Mutants of a minibinder against leucine-responsive regulatory protein

The target is leucine-responsive regulatory protein.

Target sequence: MQKRIEALETQGIITGYTVRVKPGVEHNRIRAWMCVAVEGTKAQSVLQQLRGEPAVFTLHTTNGKWDILLEIRTDSLESFDKILGRIRRIAGISNTETSIQLSTHKA

Starting binder: SKADVEGAELIIKEEEYLITFRLTFFLKKGRDTPITVVVKNDPEAIKRIVEIMKYLLRSNIESPEKYIKALEEVAKKHQ

This is the structural model for those sequences.
């Protein structure tokens, strides 16, 4: 990523700063993947509720053990705690597993 | 929140290259829907996960001290 930003600045194109030049904001952020298992016929209701959550950045249906894969993006511990609480209370969810994203080595 | 949570369970499994933290909050209203967080064994990653889990515990249970102590011991061990 560093080379990409430098190349744009060398060419007189400034495109990256609005997304990737706020290290202080990124330091406080929490991003996580969550896998969700849903009871029987409740998938559409669960998806509709998840679509309404601002902290749910991506939302996908999957096959196999898990029914839904989503990415949580929050700017604070408080908002992370709150979205975890809201998701686990959605009727129709039978299980979740969350993996917190650590330092990003390739964006 | 504390109003919704009856209790918690914290399981920490330390392996050579992987530490697994499983934090489950038991809800007062009937449903046991655990939250599992899995992390790789790396000092900065462990420090960050411990910080997050301490916050979640303080926010959701009345007496988090024993869980926090266990988390802090793991963080100190892997500095």
């Amino acid at each position: 990523m560093q080379k990409r930003i430098e190349a744009l600045e060398t060419q007189g194109i400034i495109t990256g700063y609005t997304v990737r030049v706020k290290p202080g904001v990124e330091h406080n952020r929490i991003r996580a993947w969550m896998c969700v298992a849903v009871e029987g016929t409740k998938a559409q209701s669960v998806l509709q509720q998840l679509r309404g959550e601002p902290a749910v950045f991506t939302l996908h249906t999957t096959n196999g053990k898990w029914d839904i894969l989503l990415e949580i993006r929050t700017d604070s511990l408080e908002s992370f705690d709150k979205i975890l609480g809201r998701i686990r209370r959605i009727a129709g969810i039978s299980n979740t597993e969350t993996s917190i994203q650590l330092s990003t080595h390739k964006a | 929140s504390k109003a919704d949570v009856e209790g918690a369970e914290l399981i920490i499994k330390e392996e050579e290259y992987l530490i697994t933290f499983r934090l489950t909050f038991f809800l007062k209203k009937g449903r046991d829907t655990p939250i599992t967080v899995v992390v790789k064994n790396d000092p900065e990653a462990i420090k960050r996960i411990v910080e997050i889990m301490k916050y979640l515990l303080r926010s959701n249970i009345e007496s988090p001290e024993k869980y926090i102590k266990a988390l802090e011991e793991v963080a100190k061990k892997h500095q």

All structures and binding outcomes here are computer predictions, not measurements.

Once binder Ile49 is changed to Ala, the predicted interaction is greatly strengthened. Ile49, in helix 1, rests against target Ile100 and Leu102, whereas Ala only grazes Leu102. The binder shifts, and on its strand 3, Thr36 gains a backbone hydrogen bond with target Ile100 and Val37 meets target Leu102. The smaller side chain may let the strand settle closer. This mutant becomes the baseline.

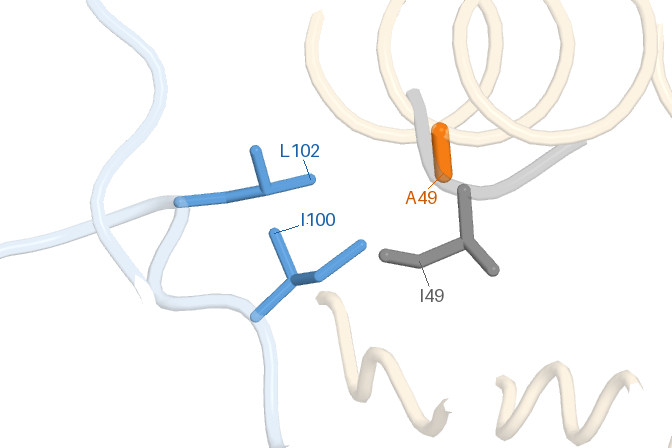
Ile49 to Ala, with the old side chain gray, the new one orange, and target Ile100 and Leu102 blue. Only one of the repeated predictions is pictured each time, with dashes for its possible hydrogen bonds; the text counts only contacts that most of the models share.

Thr36 to Ala with Leu56 to Arg: a much worse predicted binder. In the baseline, binder Thr36 pairs through its backbone with target Thr98 and Ile100, and Leu56 in helix 1 lies against target Phe80 and Asp81. The mutant cannot be placed reliably, so its contacts offer no explanation.

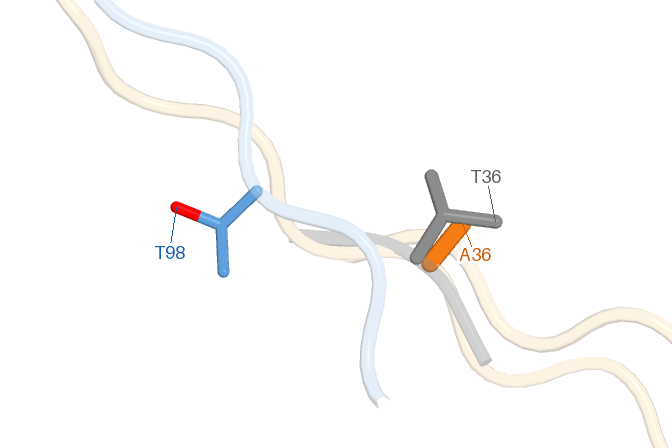
Thr36 to Ala, laid onto the earlier pose, with target Thr98.

Per the model, Val39 to Ile probably lowers affinity sharply. Both side chains reach from strand 3 to target Leu102, but the binder moves and loses the backbone bond from its Thr36 to target Ile100. The added bulk may pry the strands apart.

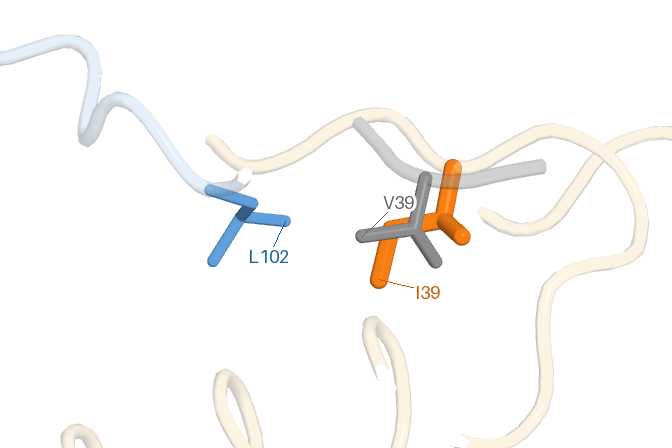
Val39 to Ile beside target Leu102, with the old binder laid onto the new pose.

Modelled binding after Arg48 to Leu and Leu56 to Arg is far worse than the baseline's. In helix 1, Leu48 replaces glancing contacts with packing against target Ile100, while Arg56 forms a salt bridge with target Asp81 but nears the positive target Arg88. The binder shifts and loses its Arg22 salt bridge to target Glu97, a possible cost that cannot be assigned to either mutation.

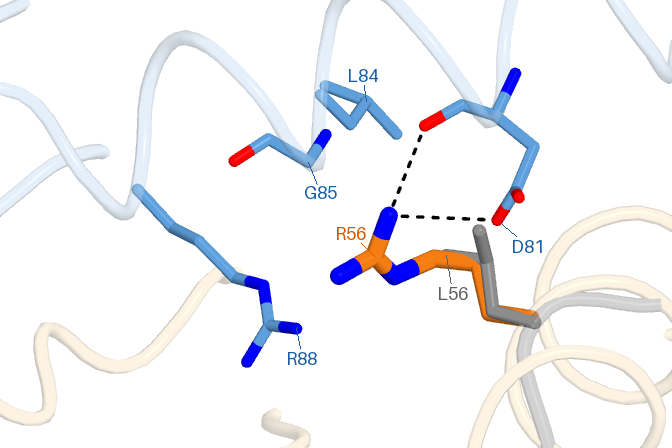
Leu56 to Arg with target Asp81, Leu84, Gly85 and Arg88, the old binder laid onto the new pose.

For Leu56 to Arg alone, the computed strength of binding shrinks greatly. Arg gains the salt bridge to target Asp81 but gives up target Phe80, and binder Arg31 loses its hold on target Arg88, Ile93 and Ser94. On this baseline, the new charge pair apparently does not repay the rearrangement.

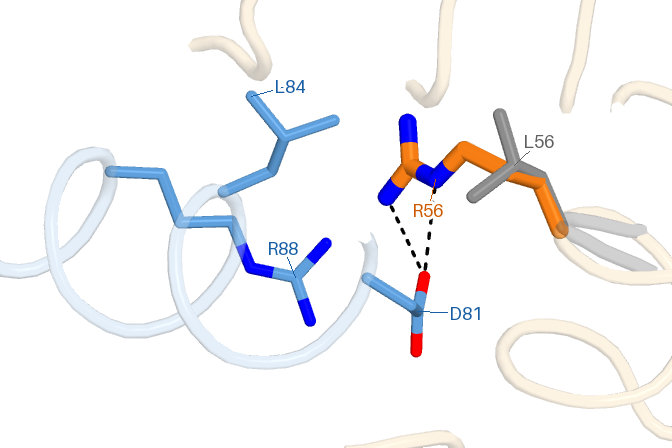
Leu56 to Arg with target Asp81, Leu84 and Arg88, the old binder laid onto the new pose.

With Val5 to Glu and Tyr55 to Arg, predicted affinity seems far lower than the baseline's. Val5, in a loop, only brushes target Arg88, while Tyr55 in helix 1 lies across target Leu77, Glu78 and Asp81. Losing that ring is a plausible cause, but the mutations are not separated and no dependable complex emerges.

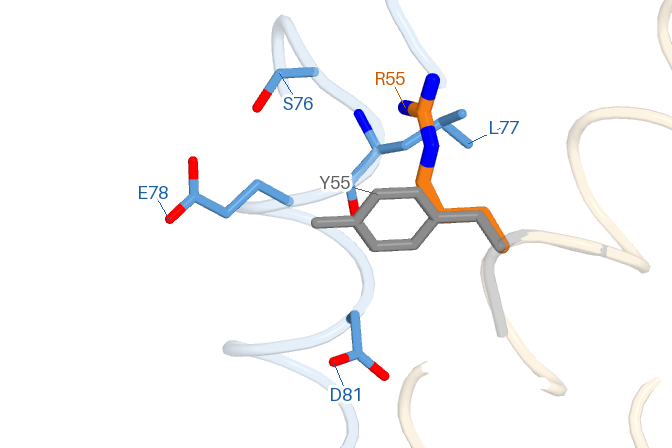
Tyr55 to Arg, laid onto the earlier pose, with target Ser76, Leu77, Glu78 and Asp81.

Once Asp4 to Pro and Phe25 to Glu are made, the modelled interaction is badly undermined. Pro removes the binder loop's salt bridge to target Arg88, and Glu25 on strand 2 forms one instead. Binder Ile35 also comes off target Thr98. The relocated charge seems not to make up for these losses.

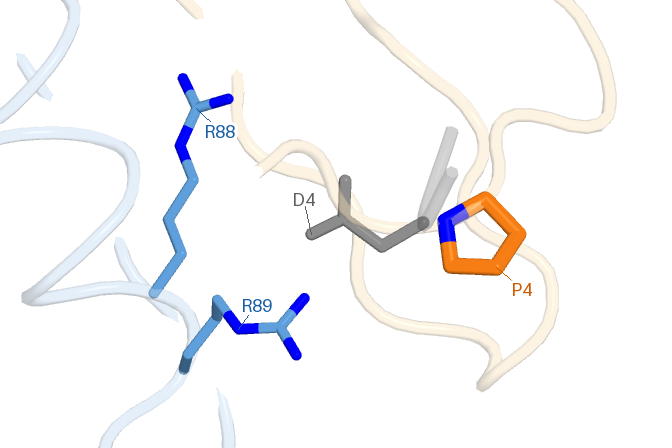
Asp4 to Pro with target Arg88 and Arg89.

Leu27 to Arg with Glu51 to Asp: a far weaker binder in the prediction. Position 27 on strand 2 still lies against target Arg88, but now brings a like charge that probably repels it. Position 51 in helix 1 skims target Leu77 either way. The binder shifts and loses its salt bridge to target Glu97.

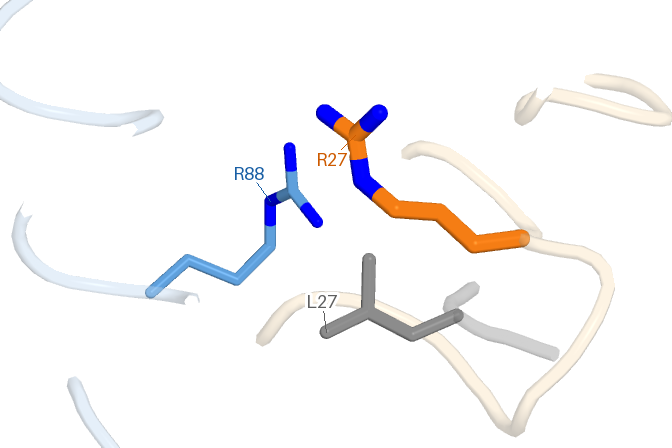
Leu27 to Arg with target Arg88.

According to the model, Tyr55 to Leu probably cuts affinity severely, and no reliable arrangement is found. This single mutation suggests that a smaller, branched side chain cannot replace the broad ring over target Leu77, Glu78 and Asp81.

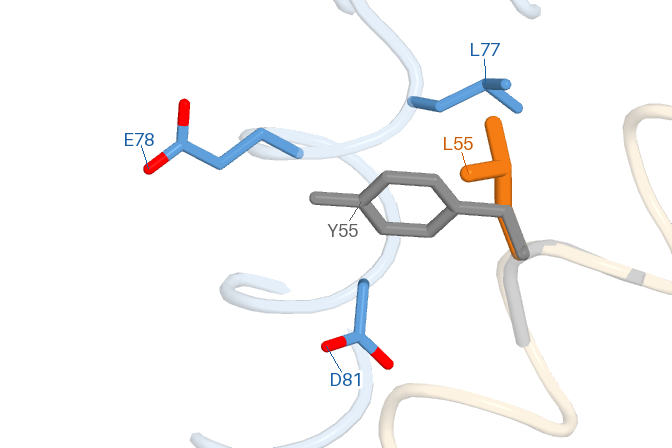
Tyr55 to Leu, laid onto the earlier pose, with target Leu77, Glu78 and Asp81.

Expected binding after Thr36 to Ser, Arg48 to Trp and Asn60 to Asp is much poorer than the baseline's. Asn60 in helix 1 hydrogen-bonds to target Asp81 and Arg88, and Asp could repel the former. Trp48 adds bulk near target Ile30 and Leu102, and Ser favors strands less than Thr. Without a trustworthy pose, the cause stays open.

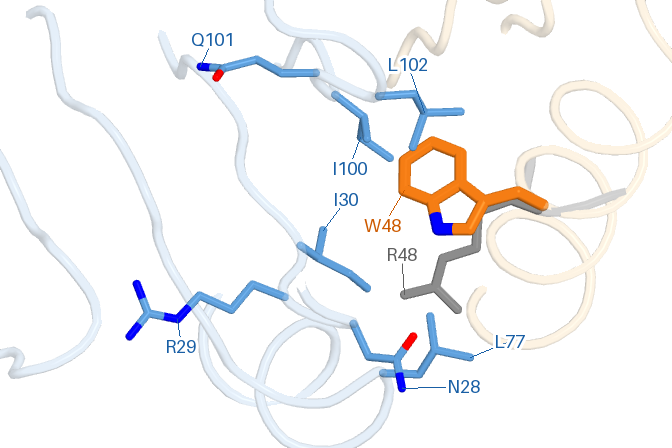
Arg48 to Trp, laid onto the earlier pose, with target residues including Asn28, Arg29, Ile30 and Leu102.

For the mutant with Pro34 to Leu and Thr36 to Ala, predicted binding strength grows greatly. Both strand 3 positions give up backbone bonds to the target: Leu34 now nestles against target Leu84 and Thr98, and Ala36 grazes target Leu102. Binder Arg31 gains backbone bonds with target Ser94 and Asn95. Replacing proline adds hydrophobic reach and may free the strand to realign, though neither mutation is tested alone. This is the new baseline.

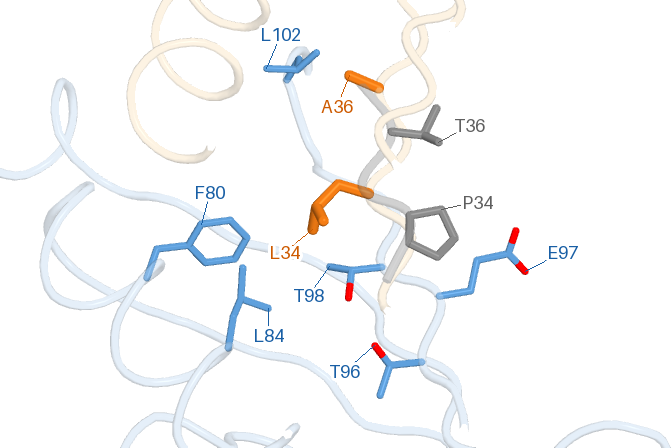
Pro34 to Leu and Thr36 to Ala with target Phe80, Leu84, Thr96, Glu97, Thr98 and Leu102.

Arg48 to Leu, Ala49 to Ser and Leu56 to Arg: a better predicted binder. Leu48 keeps contact with target Leu102 but drops a hydrogen bond to target Asn28, and Ser49 only just reaches Leu102. Arg56 forms a salt bridge with target Asp81 and leans on target Leu84, despite target Arg88 nearby. Binder Leu34 moves onto target Phe80 and Ile100, perhaps covering the Phe80 surface that Leu56 vacates, which could explain why Arg56 fares poorly alongside Pro34. All three mutations join the baseline.

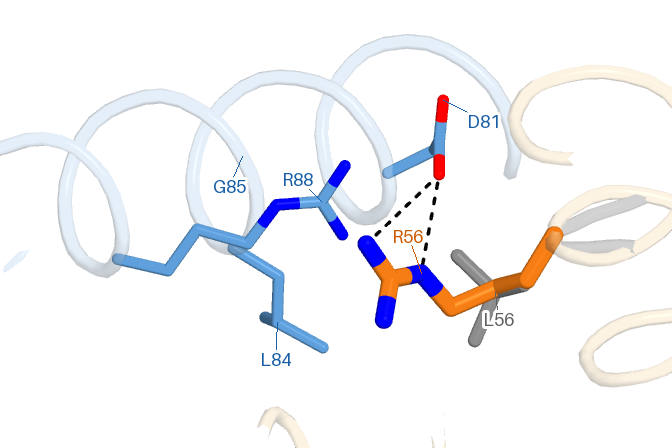
Leu56 to Arg with target Asp81, Leu84, Gly85 and Arg88, the old binder laid onto the new pose.

With Leu10 to Ile and Leu34 to Arg, computed affinity appears far below the baseline's. Position 10 on strand 1 loses its backbone bond with target Ile5. Position 34 leaves target Phe80 and Ile100 for a salt bridge with target Glu97, and the strand pairing shifts. Uncovering that hydrophobic patch may be costly, though either mutation could contribute.

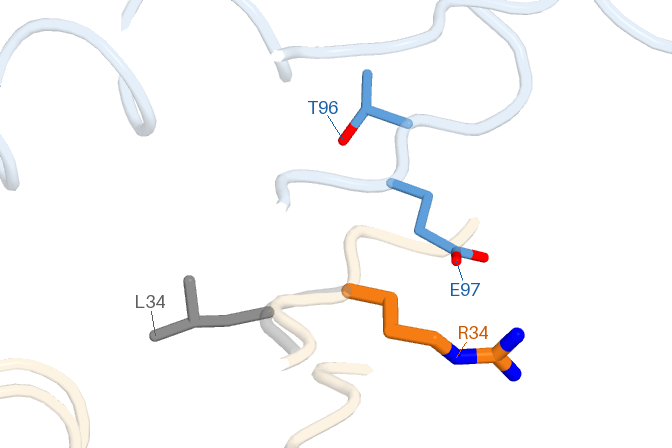
Leu34 to Arg with target Thr96 and Glu97, the old binder laid onto the new pose.

Once Leu48 to Arg is made, the predicted interaction stays about as in the baseline. Arg still rests on target Leu102 and adds hydrogen bonds to the backbone of target His27, Asn28 and Arg29, with no evident benefit. Leu48 thus seems unnecessary for the earlier gain, but the baseline keeps it.

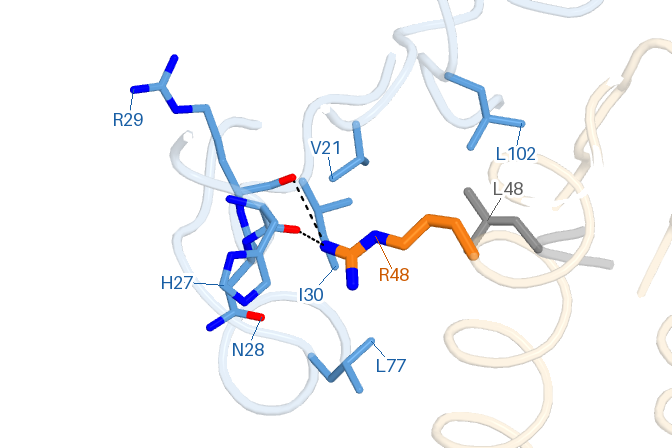
Leu48 to Arg with target residues including His27, Asn28, Arg29 and Leu102.

Asp4 to Phe, Arg22 to Leu and Ser59 to Val: a much worse binder as modelled, with no credible placement. In the baseline, Asp4 pairs with target Arg88 and Arg89, Arg22 on strand 2 pairs with target Glu97, and Ser59 in helix 1 hydrogen-bonds to target Asp81. Nonpolar side chains can make none of these bonds, which likely explains the drop.

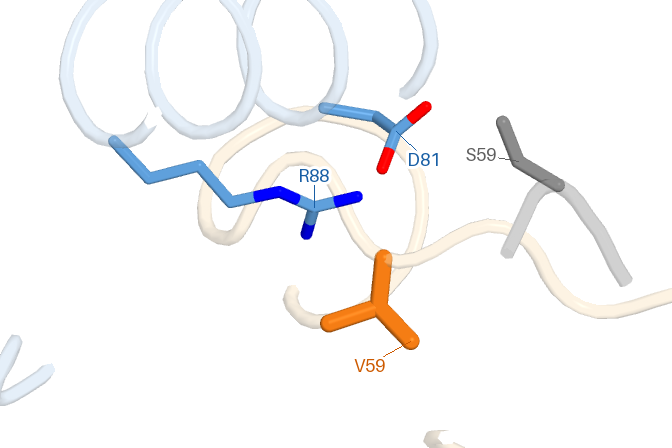
Ser59 to Val, laid onto the earlier pose, with target Asp81 and Arg88.

Per the model, combining Glu15 to His, Ile35 to Phe and Asp42 to Gln probably lowers affinity steeply. Binder loop residues Glu15 and Asp42 make little or no contact, whereas Ile35 lies on target Glu97 and pairs with the backbone of target Thr98 and Ile100. Phe might disturb that pairing, but the mutant's pose is too uncertain to tell.

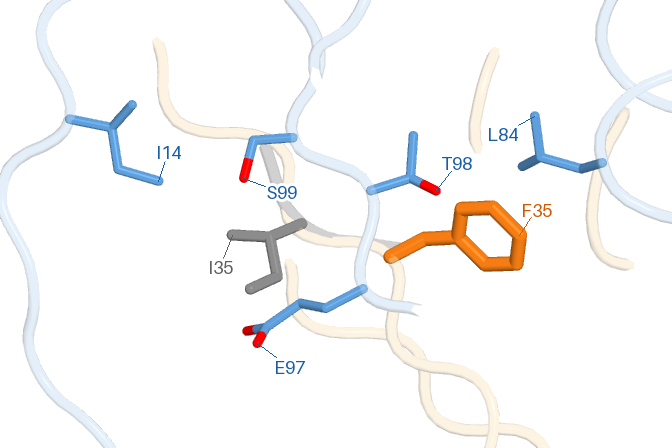
Ile35 to Phe, laid onto the earlier pose, with target Ile14, Leu84, Glu97, Thr98 and Ser99.

Predicted binding after Val38 to Arg, Asp42 to Glu and Ala70 to Lys is far worse than the baseline's, and no clear docking results. Asp42 and Ala70 (helix 2) merely brush target Ser103 and Ile5, respectively. Val38 on strand 3 sits against target Leu102, where a charge is plausibly unwelcome.

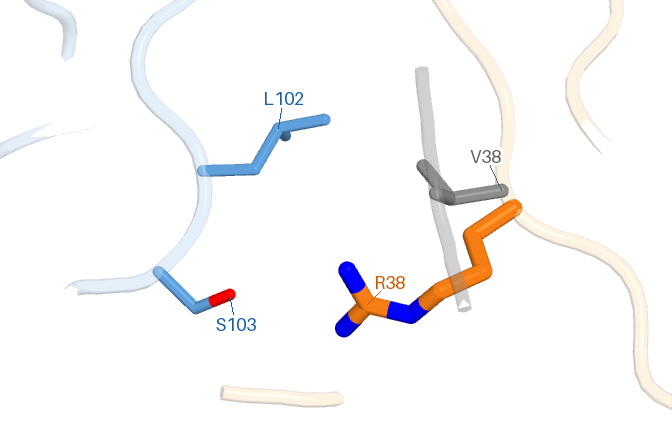
Val38 to Arg, laid onto the earlier pose, with target Leu102 and Ser103.

For the mutant with Lys13 to Gly, Arg56 to Lys and Tyr67 to Gln, modelled binding strength falls greatly. Lys56 keeps the contacts with target Asp81 and Leu84, but the binder shifts and its Asp4 loses target Arg88 and Arg89. Positions 13 (strand 1) and 67 (helix 2) hardly meet the target, so they might act through the binder's fold. The contacts do not single out one mutation.

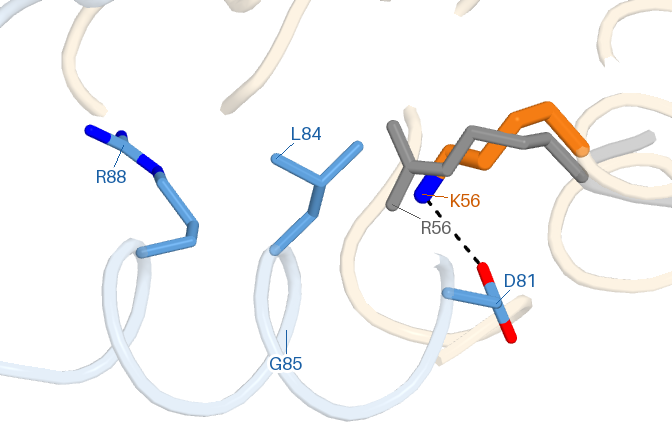
Arg56 to Lys with target Asp81, Leu84, Gly85 and Arg88.

With Asp32 to Ile, Tyr55 to Leu and Asn60 to Leu, expected affinity seems much lower than the baseline's, and the binder has no reliable position. The mutations remove a strand 3 salt bridge to target Arg88, the ring over target Leu77, and hydrogen bonds to target Asp81 and Arg88. Given its earlier result alone, Tyr55 to Leu may suffice to explain this.

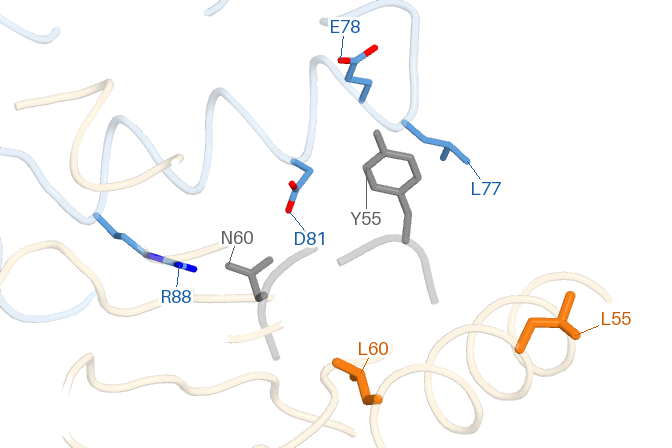
Tyr55 to Leu and Asn60 to Leu, laid onto the earlier pose, with target Leu77, Glu78, Asp81 and Arg88.

The best design carries Pro34 to Leu, Thr36 to Ala, Arg48 to Leu, Ile49 to Ser and Leu56 to Arg. It is predicted to bind far better than the start, with a confidently modelled interface.

Final binder: SKADVEGAELIIKEEEYLITFRLTFFLKKGRDTLIAVVVKNDPEAIKLSVEIMKYRLRSNIESPEKYIKALEEVAKKHQ

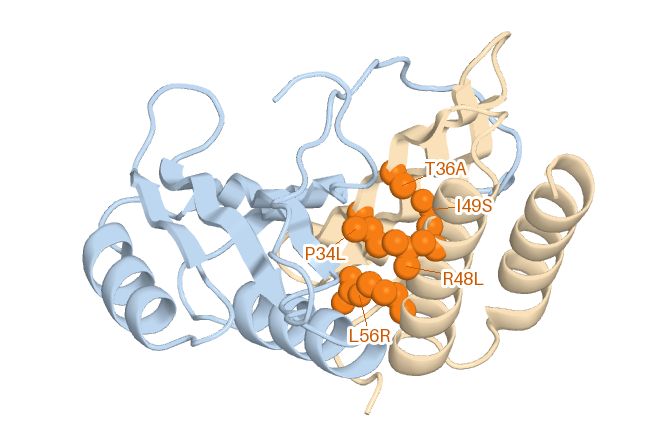
The final complex, with the target pale blue, the binder pale orange, and side chains that differ from the start as orange spheres.

The predictions favor a binder whose strand 3 pairs, through the backbone of residues 31, 33 and 35, with target Ser94 to Ile100. Hydrophobic binder residues cover the adjoining surface: Leu34 and Ile52 on target Phe80 and Ile100, Val38 on target Leu102, and the Tyr55 ring on target Leu77. Binder position 49 does best small, while 48 accepts Leu or Arg.

Around this core, the favored design matches the target's charges. Binder Asp4 and Asp32 meet target Arg88, binder Arg22 meets target Glu97, and binder Arg56, Ser59 and Asn60 surround target Asp81. Arg56 appears in an improved design only alongside Leu34, Ala36 and Ser49. The predictions argue most directly against replacing Tyr55 or enlarging Val39. Combined mutants also suggest avoiding Arg at binder positions 27, 34 and 38, and nonpolar replacements for the polar residues that face the target's charges.